# Interface edits in a minibinder against a Bacteroidota NUDIX hydrolase

The target is a NUDIX hydrolase from Bacteroidota.

Target sequence: MITTAGLLLIKDQKLLLAYSNNKKAYYLPGGKVDPGETTLEGLCREIKEELNLTLNPEWCTFYSHVQAMAYGEEPPRVMEQDCFLYPEVDGFEASAEIGDLKFFSTEEYAKEQIQVEGVKIIMDQLKRDGKMI

Starting binder sequence: QKTIDEIARDLRAGAPSFSDEEAKNLAYFYSKARRAFENGGEPSETIVRALFRLVREMSPDQREAFRRIAESDGYAPVFDLVSQ

The two are predicted to dock like this:
């Protein structure tokens, strides 16, 4: 099982996703947590790398823990992911292996050729809670 | 040991004024502080600062519910640390 953290950044009721040039899919910004880190600490480190955004940890609100098949892992493995809400901010940009940043509704994501299981799960939760369409 | 969801549920049972989001958020930071003490260390500055902020914002009933959870869970030192 892989321990990960993910960012929930919502604008106009749509969720920010990041496109990986290596994995050829939109997935939740974030990544694997290193030994000795909390999931929040791992989130902040990964988001700085991926979005060139320095999160304020005091603005992160734990939202949900998700279990799903990890996207793009060989061999296929289950991941667990702590997902944190963050207030709408701007000034971030794609960095490292990220080829695009885009806000998705659930309907828009459903049209993607590759749909990451963990993203579908968290989107369903957010929609149920009225935080996105 | 109680999970984040179990702690959140107990917090809301003890103080119904906690929203689901508030309870889960507190449960996350509490569980990370507890884990640090279990490993023979101390919580990171990030965890401690978050807990101080959360406790400062609590009503008396919410703070009492949190205190009771920390005591029943066996980790009263977490509550003591952040109530200074």
């Amino acid at each position: 099982m892989i321990t990960t953290a993910g960012l929930l950044l919502i604008k106009d009721q749509k969720l920010l996703l990041a496109y990986s040039n290596n994995k050829k899919a939109y997935y939740l910004p974030g990544g694997k947590v290193d030994p000795g880190e909390t999931t929040l600490e791992g989130l902040c480190r990964e988001i700085k790398e991926e979005l060139n955004l320095t999160l304020n940890p005091e603005w992160c609100t734990f939202y949900s823990h998700v279990q799903a098949m990890a996207y793009g892992e060989e061999p296929p493995r289950v991941m667990e992911q702590d997902c944190f809400l963050y207030p709408e901010v701007d000034g971030f940009e794609a960095s490292a292996e990220i080829g695009d940043l885009k806000f998705f509704s659930t309907e828009e994501y459903a049209k993607e050729q590759i749909q990451v299981e963990g993203v579908k799960i968290i989107m369903d939760q957010l929609k149920r809670d009225g935080k996105m369409i | 040991q109680k999970t984040i969801d179990e702690i959140a549920r107990d917090l809301r049972a003890g103080a119904p004024s906690f929203s689901d989001e508030e309870a889960k958020n507190l449960a996350y930071f509490y569980s990370k502080a507890r884990r640090a003490f279990e490993n023979g260390g101390e919580p990171s500055e990030t965890i401690v600062r978050a807990l101080f902020r959360l406790v400062r914002e609590m009503s008396p009933d919410q703070r009492e519910a949190f205190r009771r959870i920390a005591e029943s869970d066996g980790y009263a030192p977490v509550f003591d640390l952040v109530s200074q």

All structures and effects on binding described here are computed, not measured.

## 1. Mutant F29L

F29L is strongly disfavored by the calculation relative to the starting design. Binder Phe29, in helix 2, rests against target Leu40, and the mutant has no reliable predicted placement. Leucine may be too small to replace the flat aromatic face.

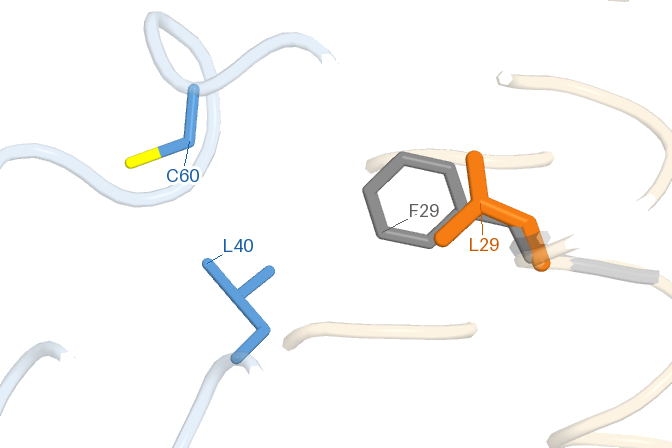
F29L overlaid on the earlier pose, with the old side chain gray, the new one orange, and target Leu40 and Cys60 blue. These views use one predicted model apiece and draw its polar contacts as dashes; the discussion ignores those that don't recur across predictions.

## 2. Mutant E21W

By the score, E21W is far inferior to the starting design. The edit removes a salt bridge between Glu21 in binder helix 2 and target Lys131. The indole may be too bulky here, although the modelled complex is too uncertain to show this.

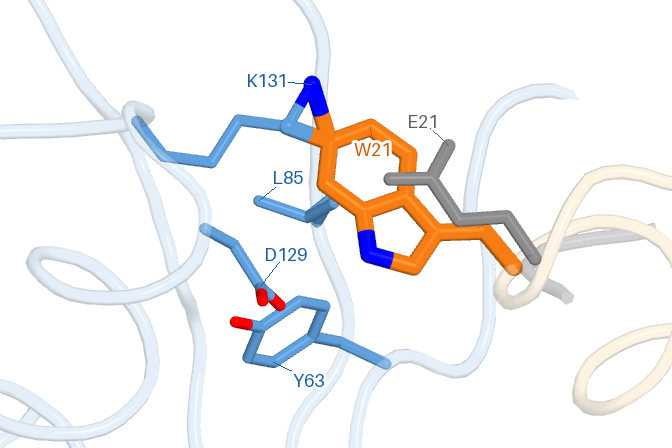
E21W with target Tyr63, Leu85, Asp129 and Lys131.

## 3. Mutant I4R/F29A/R53W

Together, I4R, F29A and R53W are expected to hurt. In the starting binder, Ile4 (helix 1) and Phe29 make nonpolar contacts with target Phe62 and Leu40, respectively, while Arg53 (helix 3) hydrogen-bonds to the backbone of target Glu58. Each edit changes the chemistry of a contact, but no dependable pose emerges and their effects cannot be separated.

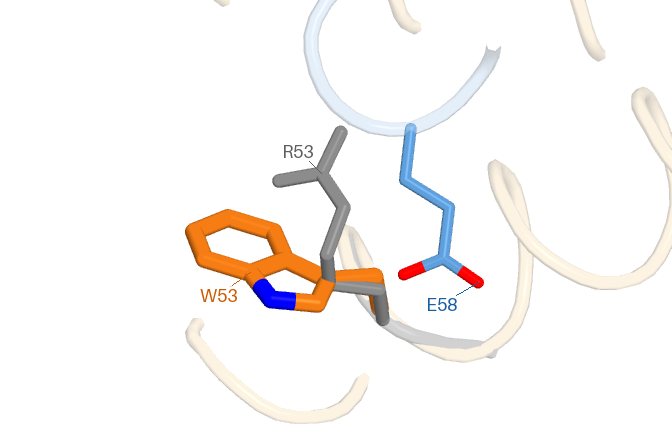
R53W overlaid on the earlier pose, with target Glu58.

## 4. Mutant K24F

The calculation disfavors K24F. Lys24, in binder helix 2, lies against target Phe62, probably through its flexible hydrocarbon stem. A rigid ring may fit that space less well, though its position is unresolved.

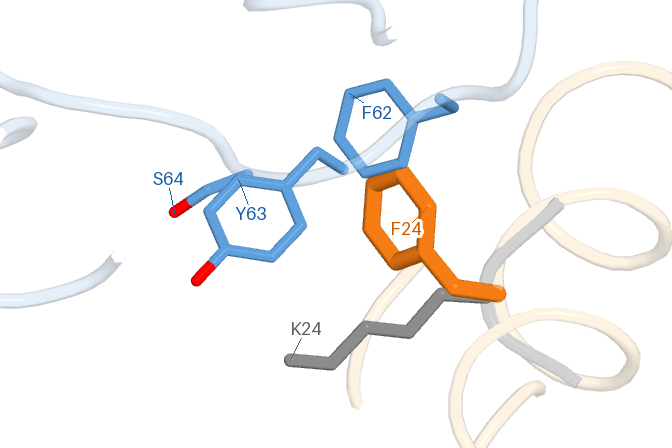
K24F overlaid on the earlier pose, with target Phe62, Tyr63 and Ser64.

## 5. Mutant T46F

T46F is expected to hurt considerably. Thr46, in binder helix 3, sits against target Pro57, whereas the mutant cannot be placed with confidence. A phenyl ring plausibly crowds a spot suited to a compact side chain.

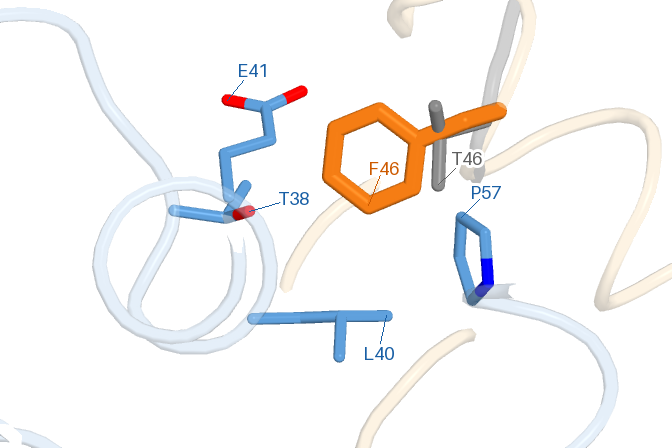
T46F overlaid on the earlier pose, with target Thr38, Leu40, Glu41 and Pro57.

## 6. Mutant Y28A

Y28A is heavily disfavored by the calculation. Tyr28, in binder helix 2, nestles among target Leu40, Phe62 and Phe84 and hydrogen-bonds to target Thr39 and the Leu40 backbone. Alanine offers neither ring nor hydroxyl, and the loss of a well-defined pose suggests that this tyrosine is an anchor.

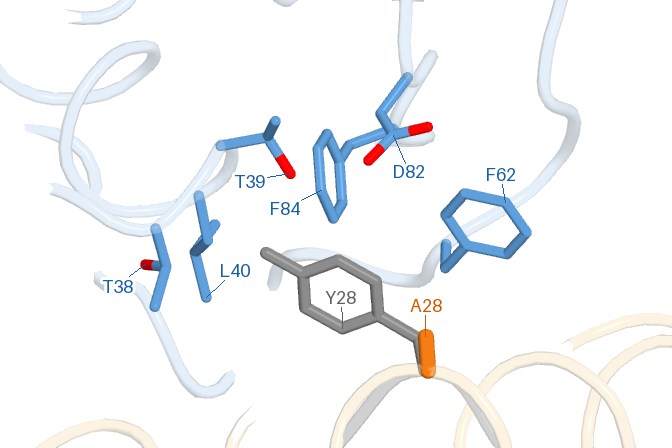
Y28A overlaid on the earlier pose, with target Thr39, Leu40, Phe62 and Phe84.

## 7. Mutant I47Q

The I47Q mutant is far inferior by the score. Ile47, in binder helix 3, contacts target Thr38. A polar amide may be a poor substitute for that branched hydrocarbon, but the new contacts cannot be assigned.

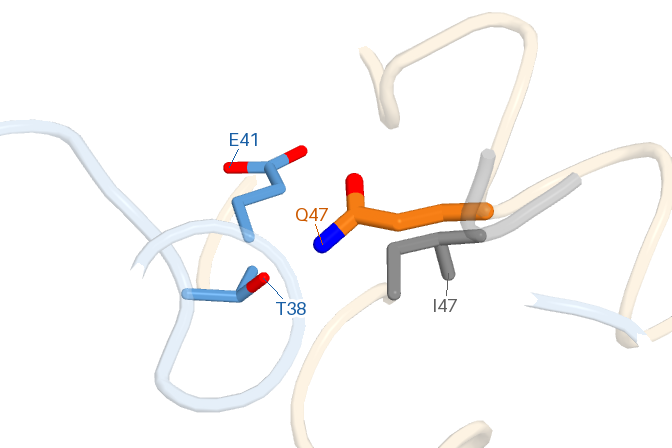
I47Q overlaid on the earlier pose, with target Thr38 and Glu41.

## 8. Mutant K24M/Y28F/F29V

Combining K24M, Y28F and F29V is expected to hurt greatly, so the starting design remains the best design so far. Binder helix 2 loses a charge beside target Phe62, a hydroxyl near target Thr39 and a ring against target Leu40. The resulting complex is uncertain, and no single edit can be blamed.

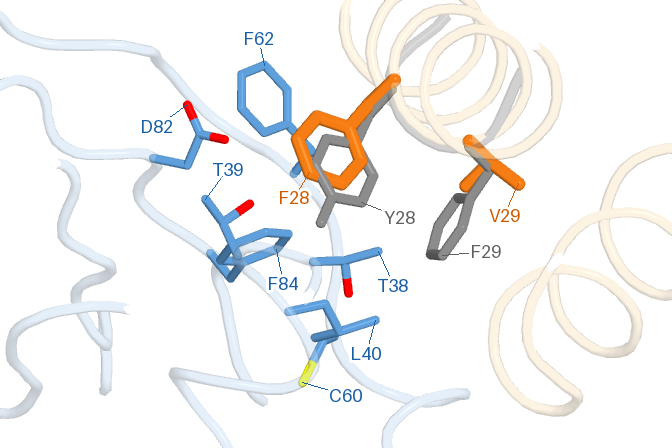
Y28F and F29V overlaid on the earlier pose, with target Thr39, Leu40, Phe62 and Phe84.

## 9. Mutant E21L

E21L is favored by the calculation and gives the best design so far. The salt bridge to target Lys131 disappears, and binder Leu21 instead settles against target Thr61, Tyr63 and Leu85. Given the tryptophan result, this patch appears to suit a nonpolar side chain of moderate size.

Elsewhere, binder Lys24 gains a hydrogen bond to the target Tyr63 backbone, and binder Thr46 reaches target Leu40. Binder Tyr28 trades its Leu40 contacts for a hydrogen bond to target Asp82, while binder Ile4 loosens from target Phe62.

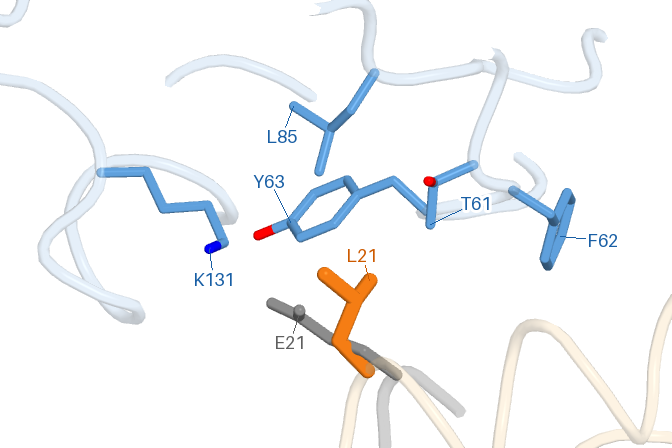
E21L with target Thr61, Tyr63, Leu85 and Lys131.

## 10. Mutant P16G/L21E/F52K

Against the E21L design, the combination of P16G, L21E and F52K is far inferior by the score. It removes the leucine that covers target Thr61, Tyr63 and Leu85, and no reliable pose remains. Binder Pro16 (loop) and Phe52 (helix 3) have no consistent target contact, so any added cost from those edits may arise within the binder's fold.

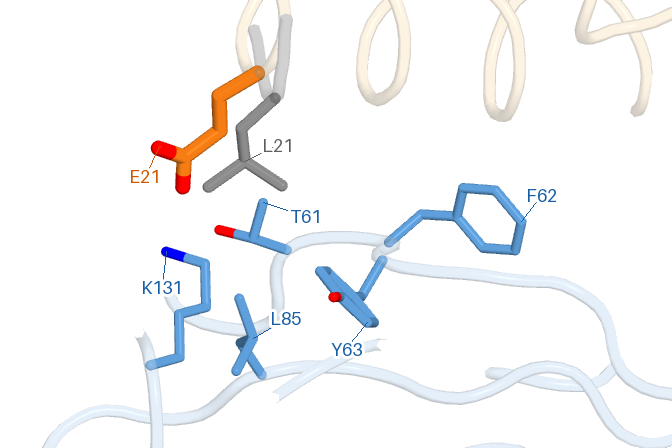
L21E with target Thr61, Tyr63, Leu85 and Lys131.

## 11. Mutant N25E/Y28F/R53M

N25E, Y28F and R53M are jointly disfavored by the calculation. In the best design so far, binder Asn25 (helix 2) hydrogen-bonds to the target Phe62 backbone, binder Tyr28 to target Thr39 and Asp82, and binder Arg53 to the target Glu58 backbone. None of the new side chains normally donates a hydrogen bond, a possible explanation that the poorly defined complex cannot confirm.

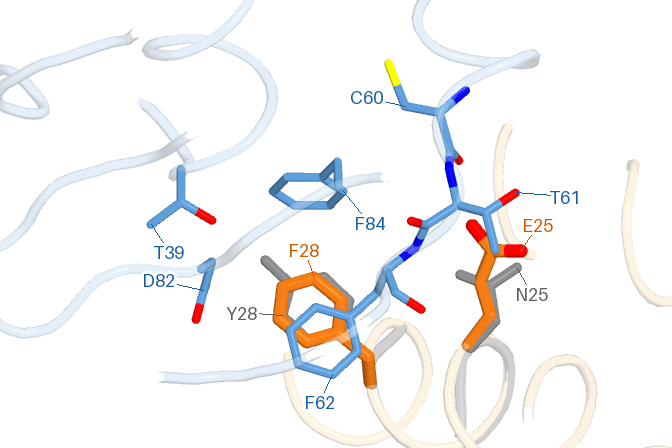
Y28F and N25E overlaid on the earlier pose, with target Thr39, Thr61, Phe62 and Asp82.

## 12. Mutant K24G

K24G is expected to hurt severely. Binder Lys24 here both touches target Phe62 and hydrogen-bonds to the target Tyr63 backbone. Glycine has no side chain and tends to destabilize helices, and either property could explain why the mutant finds no settled placement.

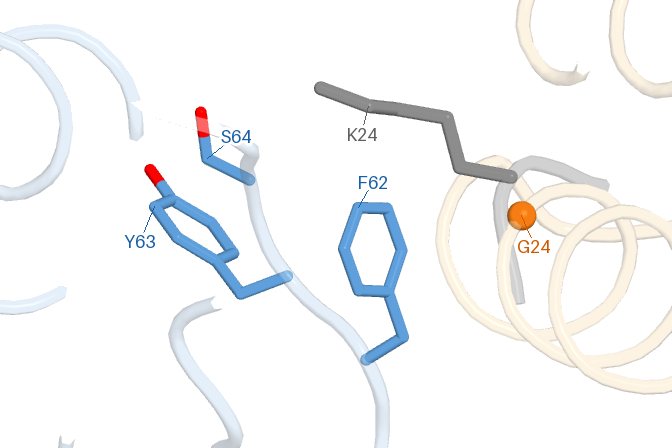
K24G with target Phe62, Tyr63 and Ser64.

## 13. Mutant A50I

The calculation strongly favors A50I, which joins E21L in the best design so far. Ala50, in binder helix 3, makes no lasting target contact, whereas Ile50 leans against target Glu58. The larger side chain probably fills a gap beside the glutamate's hydrocarbon stem.

The gain comes despite the loss of hydrogen bonds from binder Tyr28 and Ser44 to target Thr39 and Glu41, respectively, and of the contact between binder Thr46 and target Leu40.

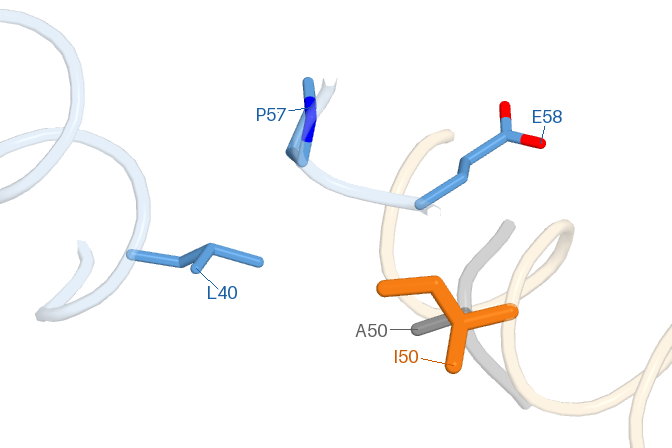
A50I with target Leu40, Pro57 and Glu58.

## 14. Mutant F29L

Made in the E21L/A50I design, F29L is far inferior by the score. Binder Phe29 still meets target Leu40 before the edit, and leucine again leaves the pose uncertain. The added packing elsewhere apparently does not make this ring dispensable.

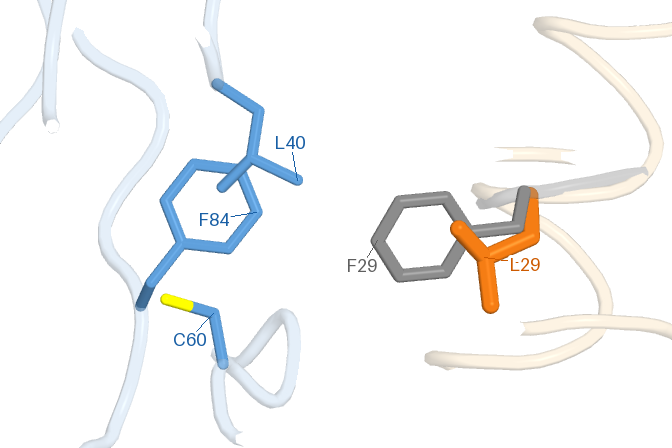
F29L overlaid on the earlier pose, with target Leu40, Cys60 and Phe84.

## 15. Mutant I4V/R49G/R53Y

The set I4V, R49G and R53Y is strongly disfavored by the calculation. Binder Ile4 only grazes target Phe62, but both helix 3 arginines hold target Glu58, Arg49 by a salt bridge and Arg53 by a hydrogen bond to its backbone. Losing this pair is a plausible cause, though the edits are not isolated and the mutant's geometry is unreliable.

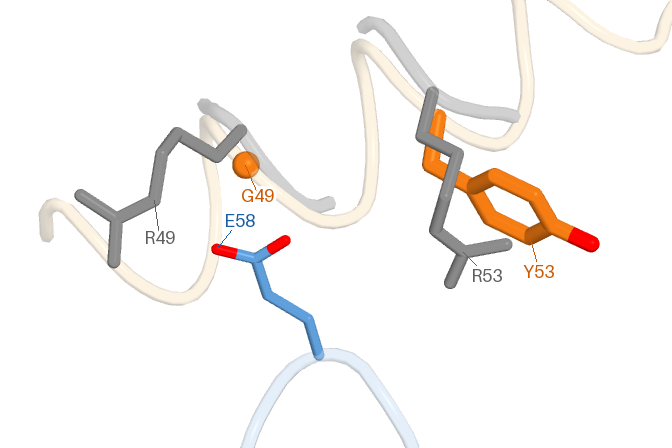
R53Y and R49G overlaid on the earlier pose, with target Glu58.

## 16. Mutant F29Y

F29Y is about level with the best design so far by the score and is not carried forward. Binder Tyr29 keeps the contact with target Leu40 and adds a hydrogen bond to the target Cys60 backbone. The ring seems to be what matters, and the new bond may merely repay the cost of removing water from the hydroxyl.

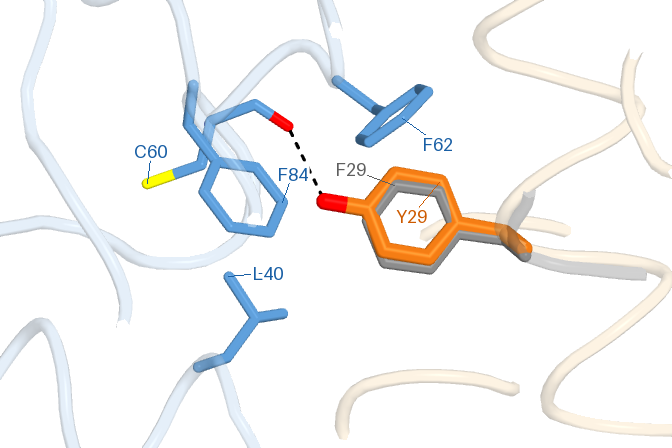
F29Y with target Leu40, Cys60, Phe62 and Phe84.

## 17. Mutant K32E/I69V/P77Q

K32E, I69V and P77Q together are expected to help, and all are kept. In binder helix 2, Lys32 only brushes target Asp82, while Glu32 rests on target Thr38 but brings a like charge near Asp82. Binder positions 69 (helix 4) and 77 (helix 5) have no persistent target contact before or after.

Binder Ile4 and Lys24 gain packing against target Phe62, although Lys24 loses its bond to the target Tyr63 backbone. Binder Tyr28 leaves target Asp82 and regains its hydrogen bond to target Thr39. These mixed changes do not clearly explain the gain, and no edit can be credited alone.

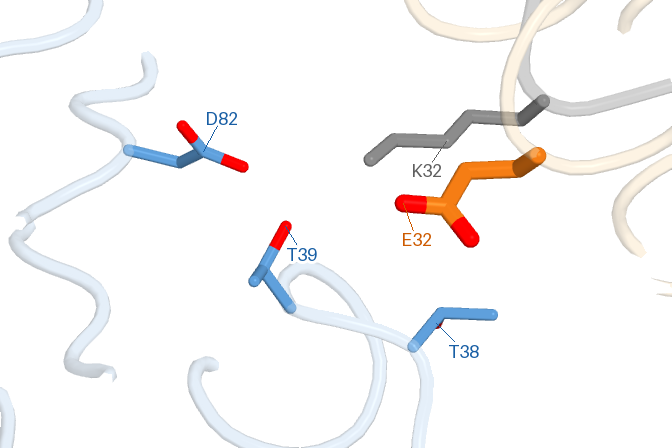
K32E with target Thr38, Thr39 and Asp82.

## Final design and target preferences

The best design overall carries E21L, K32E, A50I, I69V and P77Q. It is far superior to the start by the score, and its interface is predicted with confidence.

Final binder sequence: QKTIDEIARDLRAGAPSFSDLEAKNLAYFYSEARRAFENGGEPSETIVRILFRLVREMSPDQREAFRRVAESDGYAQVFDLVSQ

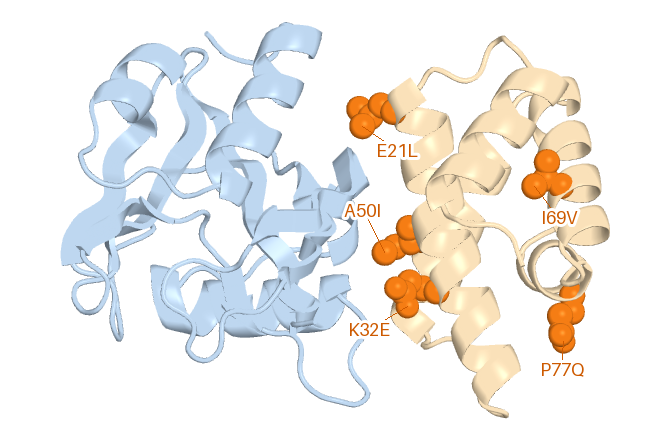
The final complex, with the target pale blue, the binder pale orange and side chains that differ from the start as orange spheres.

The predictions favor a binder whose helix 2 covers the largely nonpolar surface around target Leu40, Phe62, Tyr63, Phe84 and Leu85. On that helix they prefer leucine at 21, lysine at 24, tyrosine at 28 and phenylalanine or tyrosine at 29. Binder Asn25 adds a hydrogen bond to the target backbone, though it is tested only alongside other edits.

On binder helix 3, they favor compact Thr46 against target Pro57 and nonpolar Ile50 against target Glu58, probably supported by binder Arg49 and Arg53. Isoleucine is also preferred to glutamine at 47 in the starting design, although it is not among the final contacts.

The predictions argue against bulky rings at binder positions 21, 24 and 46, glycine at 24, and removing the ring at 28 or 29. The clearest predicted gains come from medium-sized aliphatic side chains that add packing while the aromatic anchors stay in place.